The starting design is a 67-residue minibinder, two helices joined by a loop, lying against a largely helical surface of a Paenibacillus diguanylate cyclase.

Target sequence: MEKDVDTYEHSLRVGKLAKSMALMMRLNLAQTRQLVIGCCLHDIGKIYMPDSILKKDTSLTEREWRMMKQHPVLGADILKIHAPEEQAIIDIVEFHHERWNGTGYPYGLSGVDIPEFARICTIIDSFDSMLSDRPYRSGMSLEEAKEELHRHSGTQFDKQYVELFLQMPGEMLHHSYARREGANSTV

Starting binder: MSDEERRRKRERKEAFIEYFKPKLDEYEEVLSGRSSDPGDDVIEDMIEFFREKIRRAERELEEMDRR

Backbone model:
């Protein structure tokens, strides 16, 4: 079991990828805003996680993992109170850990029962996580991360959005990661 | 509204402000003090979102503190 510490840089990279994906989908301005902000905020529910779990260097226990699995519902609850009009954003936050094949959480939704933008968010978040360095391992190369998305297409991820994401021009991906990796990174 | 209900509503609004205000400050610092980067419009969207929702929470807290 793996976790990420939510950071400003992660949220910004995920938001930039969401913007690029919105362009590929030709979303209107309102839809683009919803996807971008929802992807930036997807992990907001982690504010309820103890630092001992959130910042742990090793694998979570099953008990800790069950607690971590609550962050989508907890994040959605924050937004239902403070941004109740933002239903599309709330949906991204609540459902971004659902998996296309129904093996996700919190509800085990499958296929098109998962809100569209949440299906997109999970692809973006997973991709950023694959590229990111962690205390226990270096991130994948850009090519390795793309292959991993492809390998899980149609199971973990909605195939149509993986295909669209992988068609993204390298210029869009480079802008999203050039700042994080600096001049000496290879992808 | 019961005293307990009032206390819980206050705590939720205060927690929201405590969480989002530092994030807003980070986004504003990046926009104002660094080289222009791709995705500055993402930062602007997040600043606008945080400002709007923080102001809402602050107004609601002030309404609860009236007296």
């Amino acid at each position: 079991m793996e976790k990420d510490v939510d950071t400003y840089e992660h949220s910004l990279r995920v938001g930039k990828l969401a913007k690029s994906m919105a362009l590929m989908m030709r979303l209107n301005l309102a839809q683009t805003r919803q996807l971008v902000i929802g992807c930036c905020l997807h992990d907001i529910g982690k504010i309820y996680m103890p630092d001992s779990i959130l910042k742990k260097d090793t694998s979570l226990t099953e008990r800790e993992w069950r607690m971590m699995k609550q962050h989508p519902v907890l994040g959605a609850d924050i937004l239902k109170i403070h941004a109740p009009e933002e239903q599309a954003i709330i949906d991204i936050v609540e459902f971004h850990h659902e998996r296309w094949n129904g093996t996700g959480y919190p509800y085990g939704l499958s296929g098109v029962d998962i809100p569209e933008f949440a299906r997109i968010c999970t692809i973006i978040d997973s991709f950023d996580s694959m590229l990111s360095d962690r205390p226990y391992r270096s991130g994948m190369s850009l090519e390795e991360a793309k292959e991993e998305l492809h390998r899980h297409s149609g199971t973990q991820f909605d195939k149509q959005y993986v295909e669209l994401f992988l068609q993204m021009p390298g210029e869009m991906l480079h802008h999203s990661y050039a700042r994080r990796e600096g001049a000496n990174s290879t992808v | 509204m019961s005293d307990e209900e009032r206390r819980r509503k206050r705590e939720r609004k205060e927690a929201f402000i405590e969480y989002f205000k530092p994030k807003l400050d980070e986004y504003e610092e990046v926009l104002s003090g660094r080289s222009s980067d791709p995705g500055d419009d993402v930062i602007e969207d997040m600043i606008e979102f945080f400002r709007e929702k923080i102001r809402r929470a602050e107004r609601e807290l002030e309404e609860m503190d009236r007296r």

Binder helix 1 lays F16, Y19 and F20 against a hydrophobic stretch of the target that includes I44, I47 and I78, and its far end reaches target Y8. Helix 2 sets V42, M46 and F49 against target L12, V36, I37 and L41, then K53 and R56 meet an acidic target loop at E85 and E86. All structures here are computed, so every effect on binding is a prediction and not a measurement. Each trial mutates the parent, meaning the best design so far.

## Trial 1: Y19N

Y19N, in binder helix 1, is predicted to bind more weakly. Asparagine still touches target I47, as tyrosine does, but a small polar amide is probably a poor substitute for a ring beside an aliphatic side chain. Binder R34 also comes close to target K16, a potentially repulsive pairing. The starting design remains the parent.

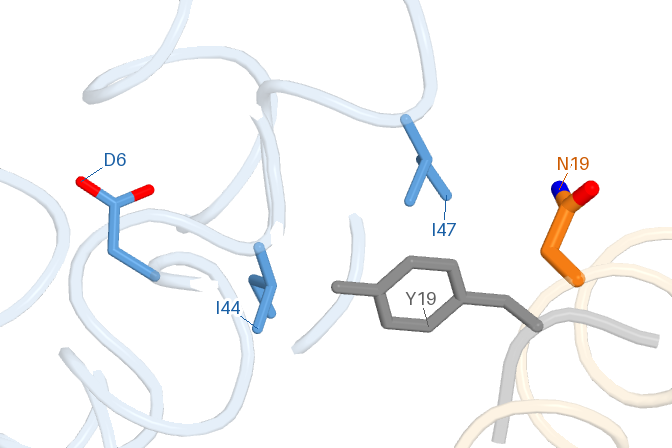
Y19N near target D6, I44 and I47, with the old side chain gray, the new one orange and target residues blue. Dashes in these pictures mark polar contacts in a single prediction; the text goes by what most predictions agree on, which may be fewer bonds.

## Trial 2: V30W and D41W

With V30W in helix 1 and D41W in helix 2, the binder comes out far behind in the prediction. In the parent, V30 rests on target Y8 and D41 forms a salt bridge with target K19. The variant cannot be placed reliably, so its contacts are unknown. Excess bulk or the missing acid could be responsible, and both mutations are dropped.

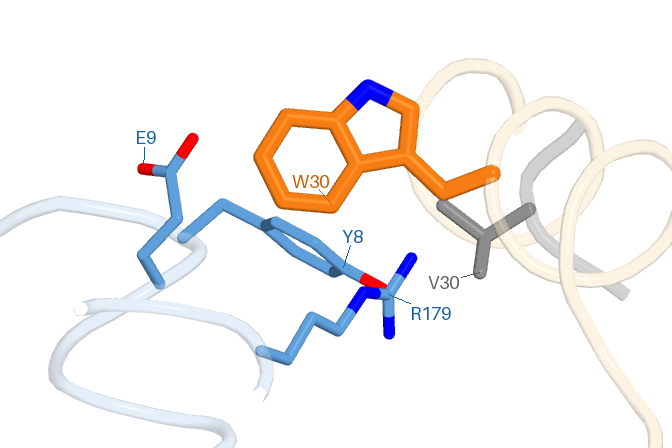
V30W near target Y8, E9 and R179, with the variant laid onto the parent's pose.

## Trial 3: K23G, K53R and R56K

Combining K23G in helix 1 with K53R and R56K in helix 2 is predicted to be strongly deleterious. The parent's K53 and R56 pair with the acidic target loop, while its K23 has no consistent partner. The swaps preserve charge at that loop, and glycine may destabilize helix 1, but with no trustworthy pose the cause stays open. None is kept.

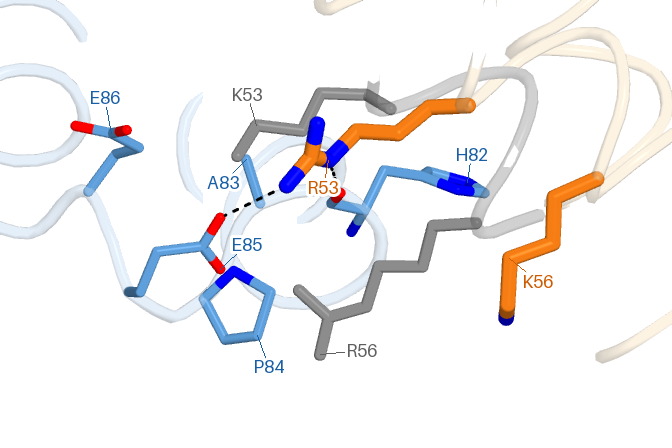
K53R and R56K beside target H82, A83, P84, E85 and E86.

## Trial 4: R12V, P38L and K53R

R12V in helix 1, P38L in the loop and K53R in helix 2 give a binder predicted to bind much more weakly. Much survives: V12 still touches target I81, L38 stays on target H175, and R53 keeps the salt bridges to target E85 and E86. However, position 38 loses its backbone hydrogen bond to target K16, and binder F49 and R56 lose packing against the acidic loop. These changes do not clearly explain so large a drop, and the parent stands.

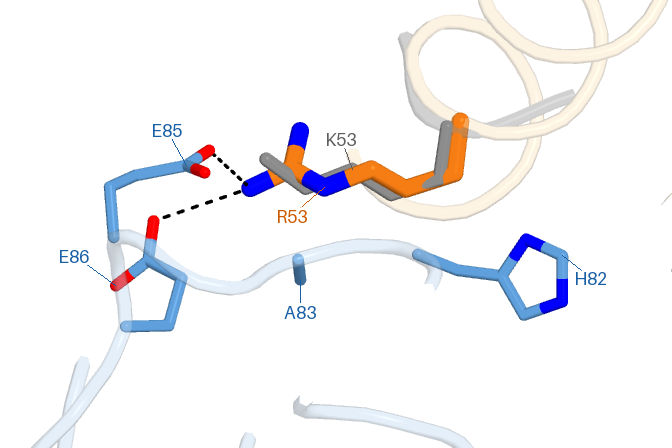
K53R with target H82, A83, E85 and E86.

## Trial 5: Y19V, D37Q and M46W

The prediction puts Y19V, D37Q and M46W, spread over helix 1, the loop and helix 2, far behind the parent. They remove the ring on target I47, the acid paired with target R179, and the flexible methionine fitted against target I37, C40 and L41. Tryptophan might be too large for that last site, but no dependable pose emerges to test the idea. All are discarded.

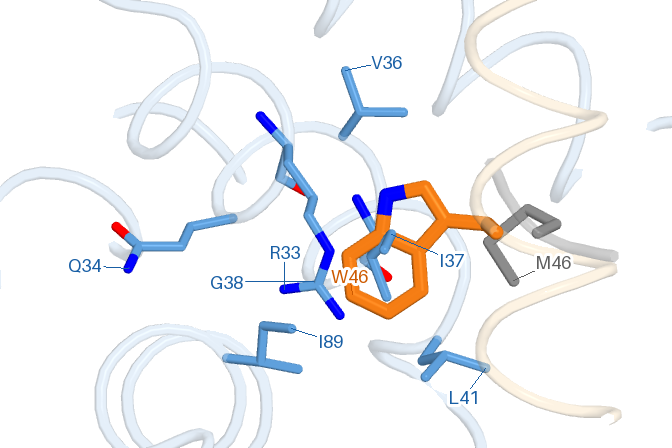
M46W near target V36, I37, G38 and L41, with the variant laid onto the parent's pose.

## Trial 6: K53Y

K53Y, in helix 2, is predicted to bind more tightly. Lysine forms salt bridges with target E85 and E86, but also sits near the positive charge of target R33. Tyrosine hydrogen bonds to the same glutamates and packs against them and target H82 and A83. It seems to satisfy the polar partners while covering more surface and avoiding the repulsion. Although binder R56 slips off target P84, this becomes the parent.

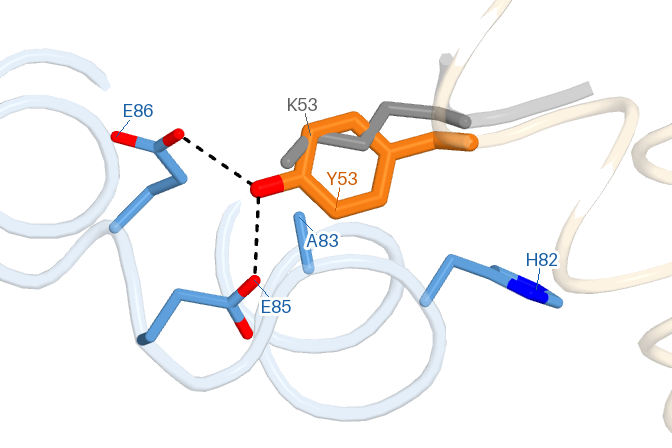
K53Y against target H82, A83, E85 and E86.

## Trial 7: E26F

E26F, in helix 1, comes out behind in the prediction. The glutamate has no lasting contact in the current parent, and phenylalanine does reach target Y8, as does binder K23. But binder Y27 and V30 both lose that tyrosine, and D45 leaves target I37. The new ring appears to displace existing packing, and it is not retained here.

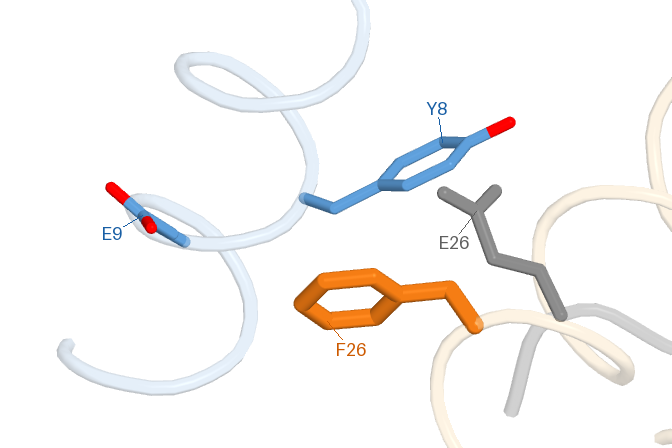
E26F beside target Y8 and E9.

## Trial 8: F16M

F16M, in helix 1, is predicted to be deleterious. Methionine meets target I78 and H82 just as phenylalanine does, but the surroundings shift. Binder R12 gains a salt bridge to target D77 and A15 reaches target Y48, while Y19 loses target I47. A flat, rigid ring probably seats this helix better than a flexible chain. F16 stays.

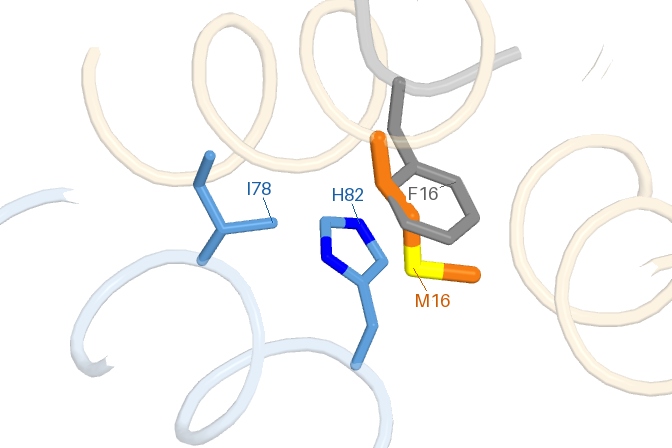
F16M against target I78 and H82.

## Trial 9: Y27I and F49K

Pairing Y27I in helix 1 with F49K in helix 2 is predicted to weaken binding. The binder adopts a different pose, with position 27 moving from target Y8 to target I37, C40 and L41. Lysine at 49 makes a salt bridge with target E86 but gives up phenylalanine's packing on target I37, L41 and L79. A charge looks ill suited to that mostly nonpolar site, though either mutation could drive the rearrangement. Neither is kept.

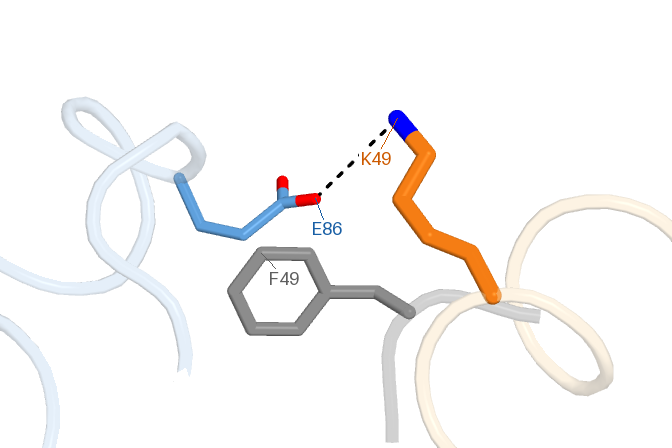
F49K and target E86, with the parent binder laid onto the new pose.

## Trial 10: E26F, S35P and D45F

Together, E26F in helix 1, S35P in the loop and D45F in helix 2 are predicted to be beneficial. Aspartate at 45 touches only target I37, whereas phenylalanine spreads across target L29, T32, R33, V36 and I37, a largely hydrophobic patch. F26 again lands on target Y8, and binder V30 loses that contact. Position 35 has no regular partner before or after, though proline may stiffen the loop. Since E26F alone falls behind, the gain presumably needs one or both of its companions, with F45 the more visible candidate. All three enter the parent.

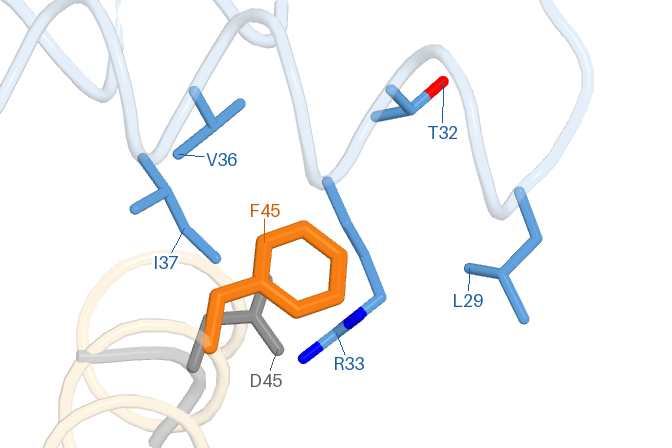
D45F against target L29, T32, R33, V36 and I37.

## Trial 11: F16T and Y27F

The helix 1 double mutant F16T and Y27F is predicted to bind more weakly. Threonine hydrogen bonds to target H82 but no longer reaches target I78, while F27 stays on target Y8. Binder Y19 and F20 pick up contacts nearby, and F50 loses target L41. As with F16M, removing the ring at 16 may be the cost, although Y27F could contribute. The parent is unchanged.

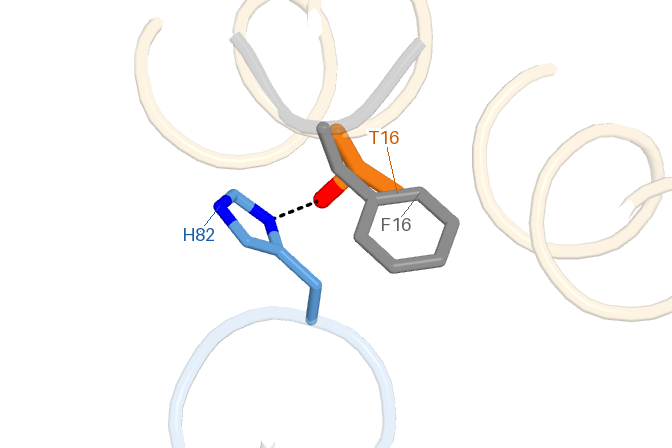
F16T and target H82, with the parent binder laid onto the new pose.

## Trial 12: Y19F, F20R and V42I

Y19F and F20R in helix 1, with V42I in helix 2, leave the binder far behind in the prediction. F19 remains on target I47 and R20 on target I44. I42 keeps valine's contacts around target L12 and V36 and adds target K19, while binder F45 loses target T32. Such modest changes hardly explain the result. Placing arginine's charge against an isoleucine is a plausible penalty, but it is not tested alone, and the set is dropped.

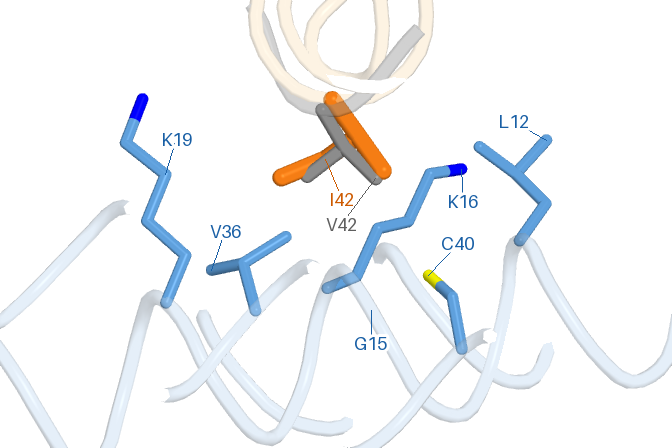
V42I among target L12, G15, K16, K19, V36 and C40.

## Trial 13: K23W, I43Q and F49I

K23W in helix 1, plus I43Q and F49I in helix 2, is predicted to be deleterious. Lysine only grazes target D4, whereas tryptophan covers target T7, Y8 and S11. Q43 stays on target L12, and binder Y27 gains a hydrogen bond to target S11. Yet I49 keeps only target I37, losing L41, E86 and I89, and binder Y53 lets go of target E85. The losses around helix 2 may outweigh the gains, so the parent stays.

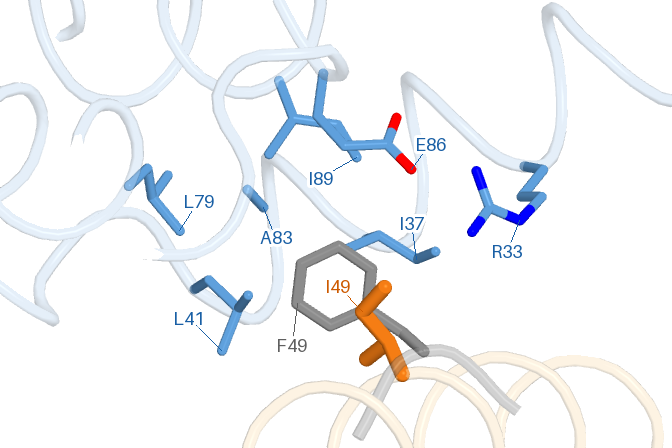
F49I near target I37, L41, L79, E86 and I89.

## Trial 14: P38G, I43A and M64L

With P38G in the loop and I43A and M64L in helix 2, the binder is predicted to bind more tightly. Position 38 gives up proline's packing on target H175 and just brushes target K16, alanine at 43 no longer reaches target L12, and position 64 stays off the interface. Meanwhile binder F26 extends onto target E9 and L12, and Y27 trades target Y8 for a hydrogen bond to target S11. Replacing I43 may let helix 1 settle in, since the same shift accompanies I43Q, but no mutation is isolated. All three are carried forward.

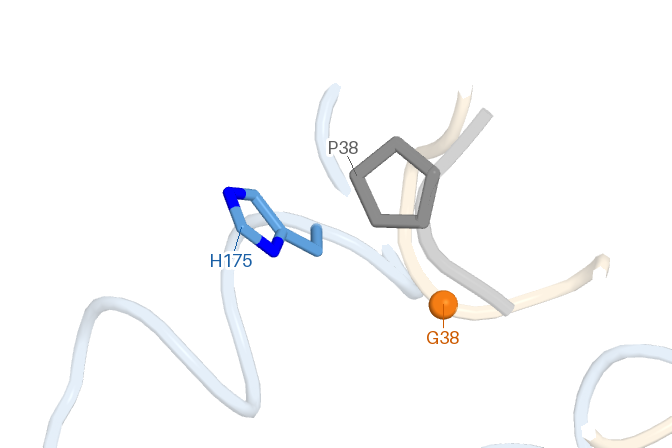
P38G beside target H175.

## Trial 15: A15F and D41E

A15F in helix 1, with D41E in helix 2, comes out ahead in the prediction. Alanine makes no sustained contact, while phenylalanine packs against target I47, Y48 and I78, a hydrophobic surface well suited to a ring. E41 preserves the salt bridge to target K19. Binder R12 gains packing on target I81 and a backbone hydrogen bond to target H82, and Y19 hydrogen bonds to the backbone of target I44. F15 is the likelier contributor, though the pair is only tested together. Both are kept.

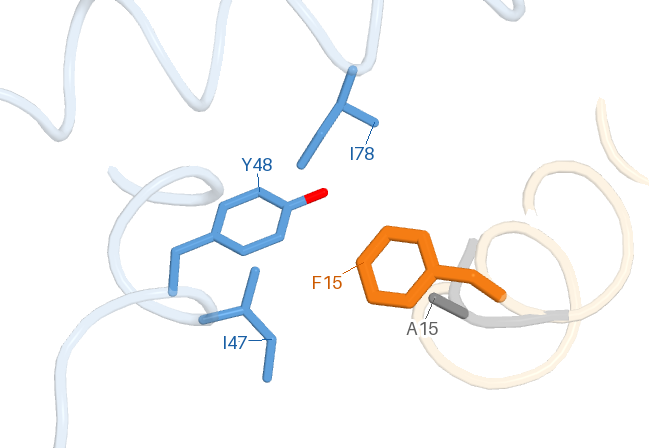
A15F against target I47, Y48 and I78.

## What the predictions favor

The design from trial 15 is the best overall, predicted to bind much more tightly than the start, with a confidently modeled interface. It carries A15F, E26F, S35P, P38G, D41E, I43A, D45F, K53Y and M64L.

Final binder: MSDEERRRKRERKEFFIEYFKPKLDFYEEVLSGRPSDGGDEVAEFMIEFFREYIRRAERELEELDRR

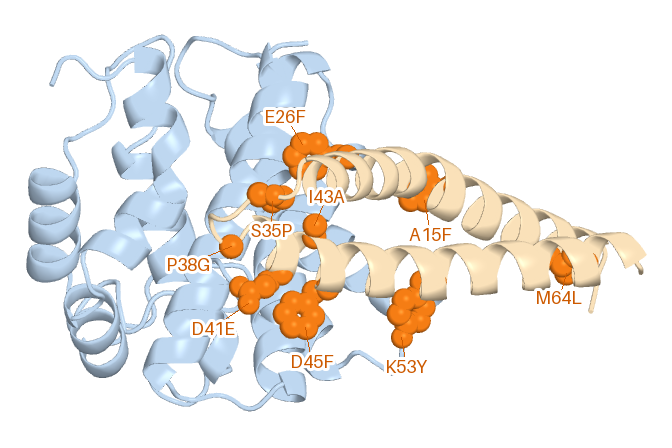
The final complex, with the target pale blue, the binder pale orange and side chains that differ from the start as orange spheres.

The predictions favor broad aromatic coverage of this target's hydrophobic surface. On binder helix 1, F15, F16, Y19 and F20 cover target I44, I47, Y48, I78 and H82, with single mutations supporting the rings at 16 and 19. F26 on target Y8 and L12 is favored only in combination, and a small residue at 43 may give it room.

On helix 2, the favored arrangement has nonpolar V42, M46 and F50 alongside the rings of F45 and F49, covering the region around target V36, I37 and L41. Polar groups belong where they have partners: an acid at binder 41 for target K19, tyrosine at 27 for target S11, and tyrosine at 53, preferred over lysine, for target E85 and E86.

The predictions argue against losing the rings at binder 16 and 19. More tentatively, since the evidence comes from combined mutations, they disfavor charges at 20 and 49, a smaller side chain at 49, and tryptophan at 30, 41 or 46.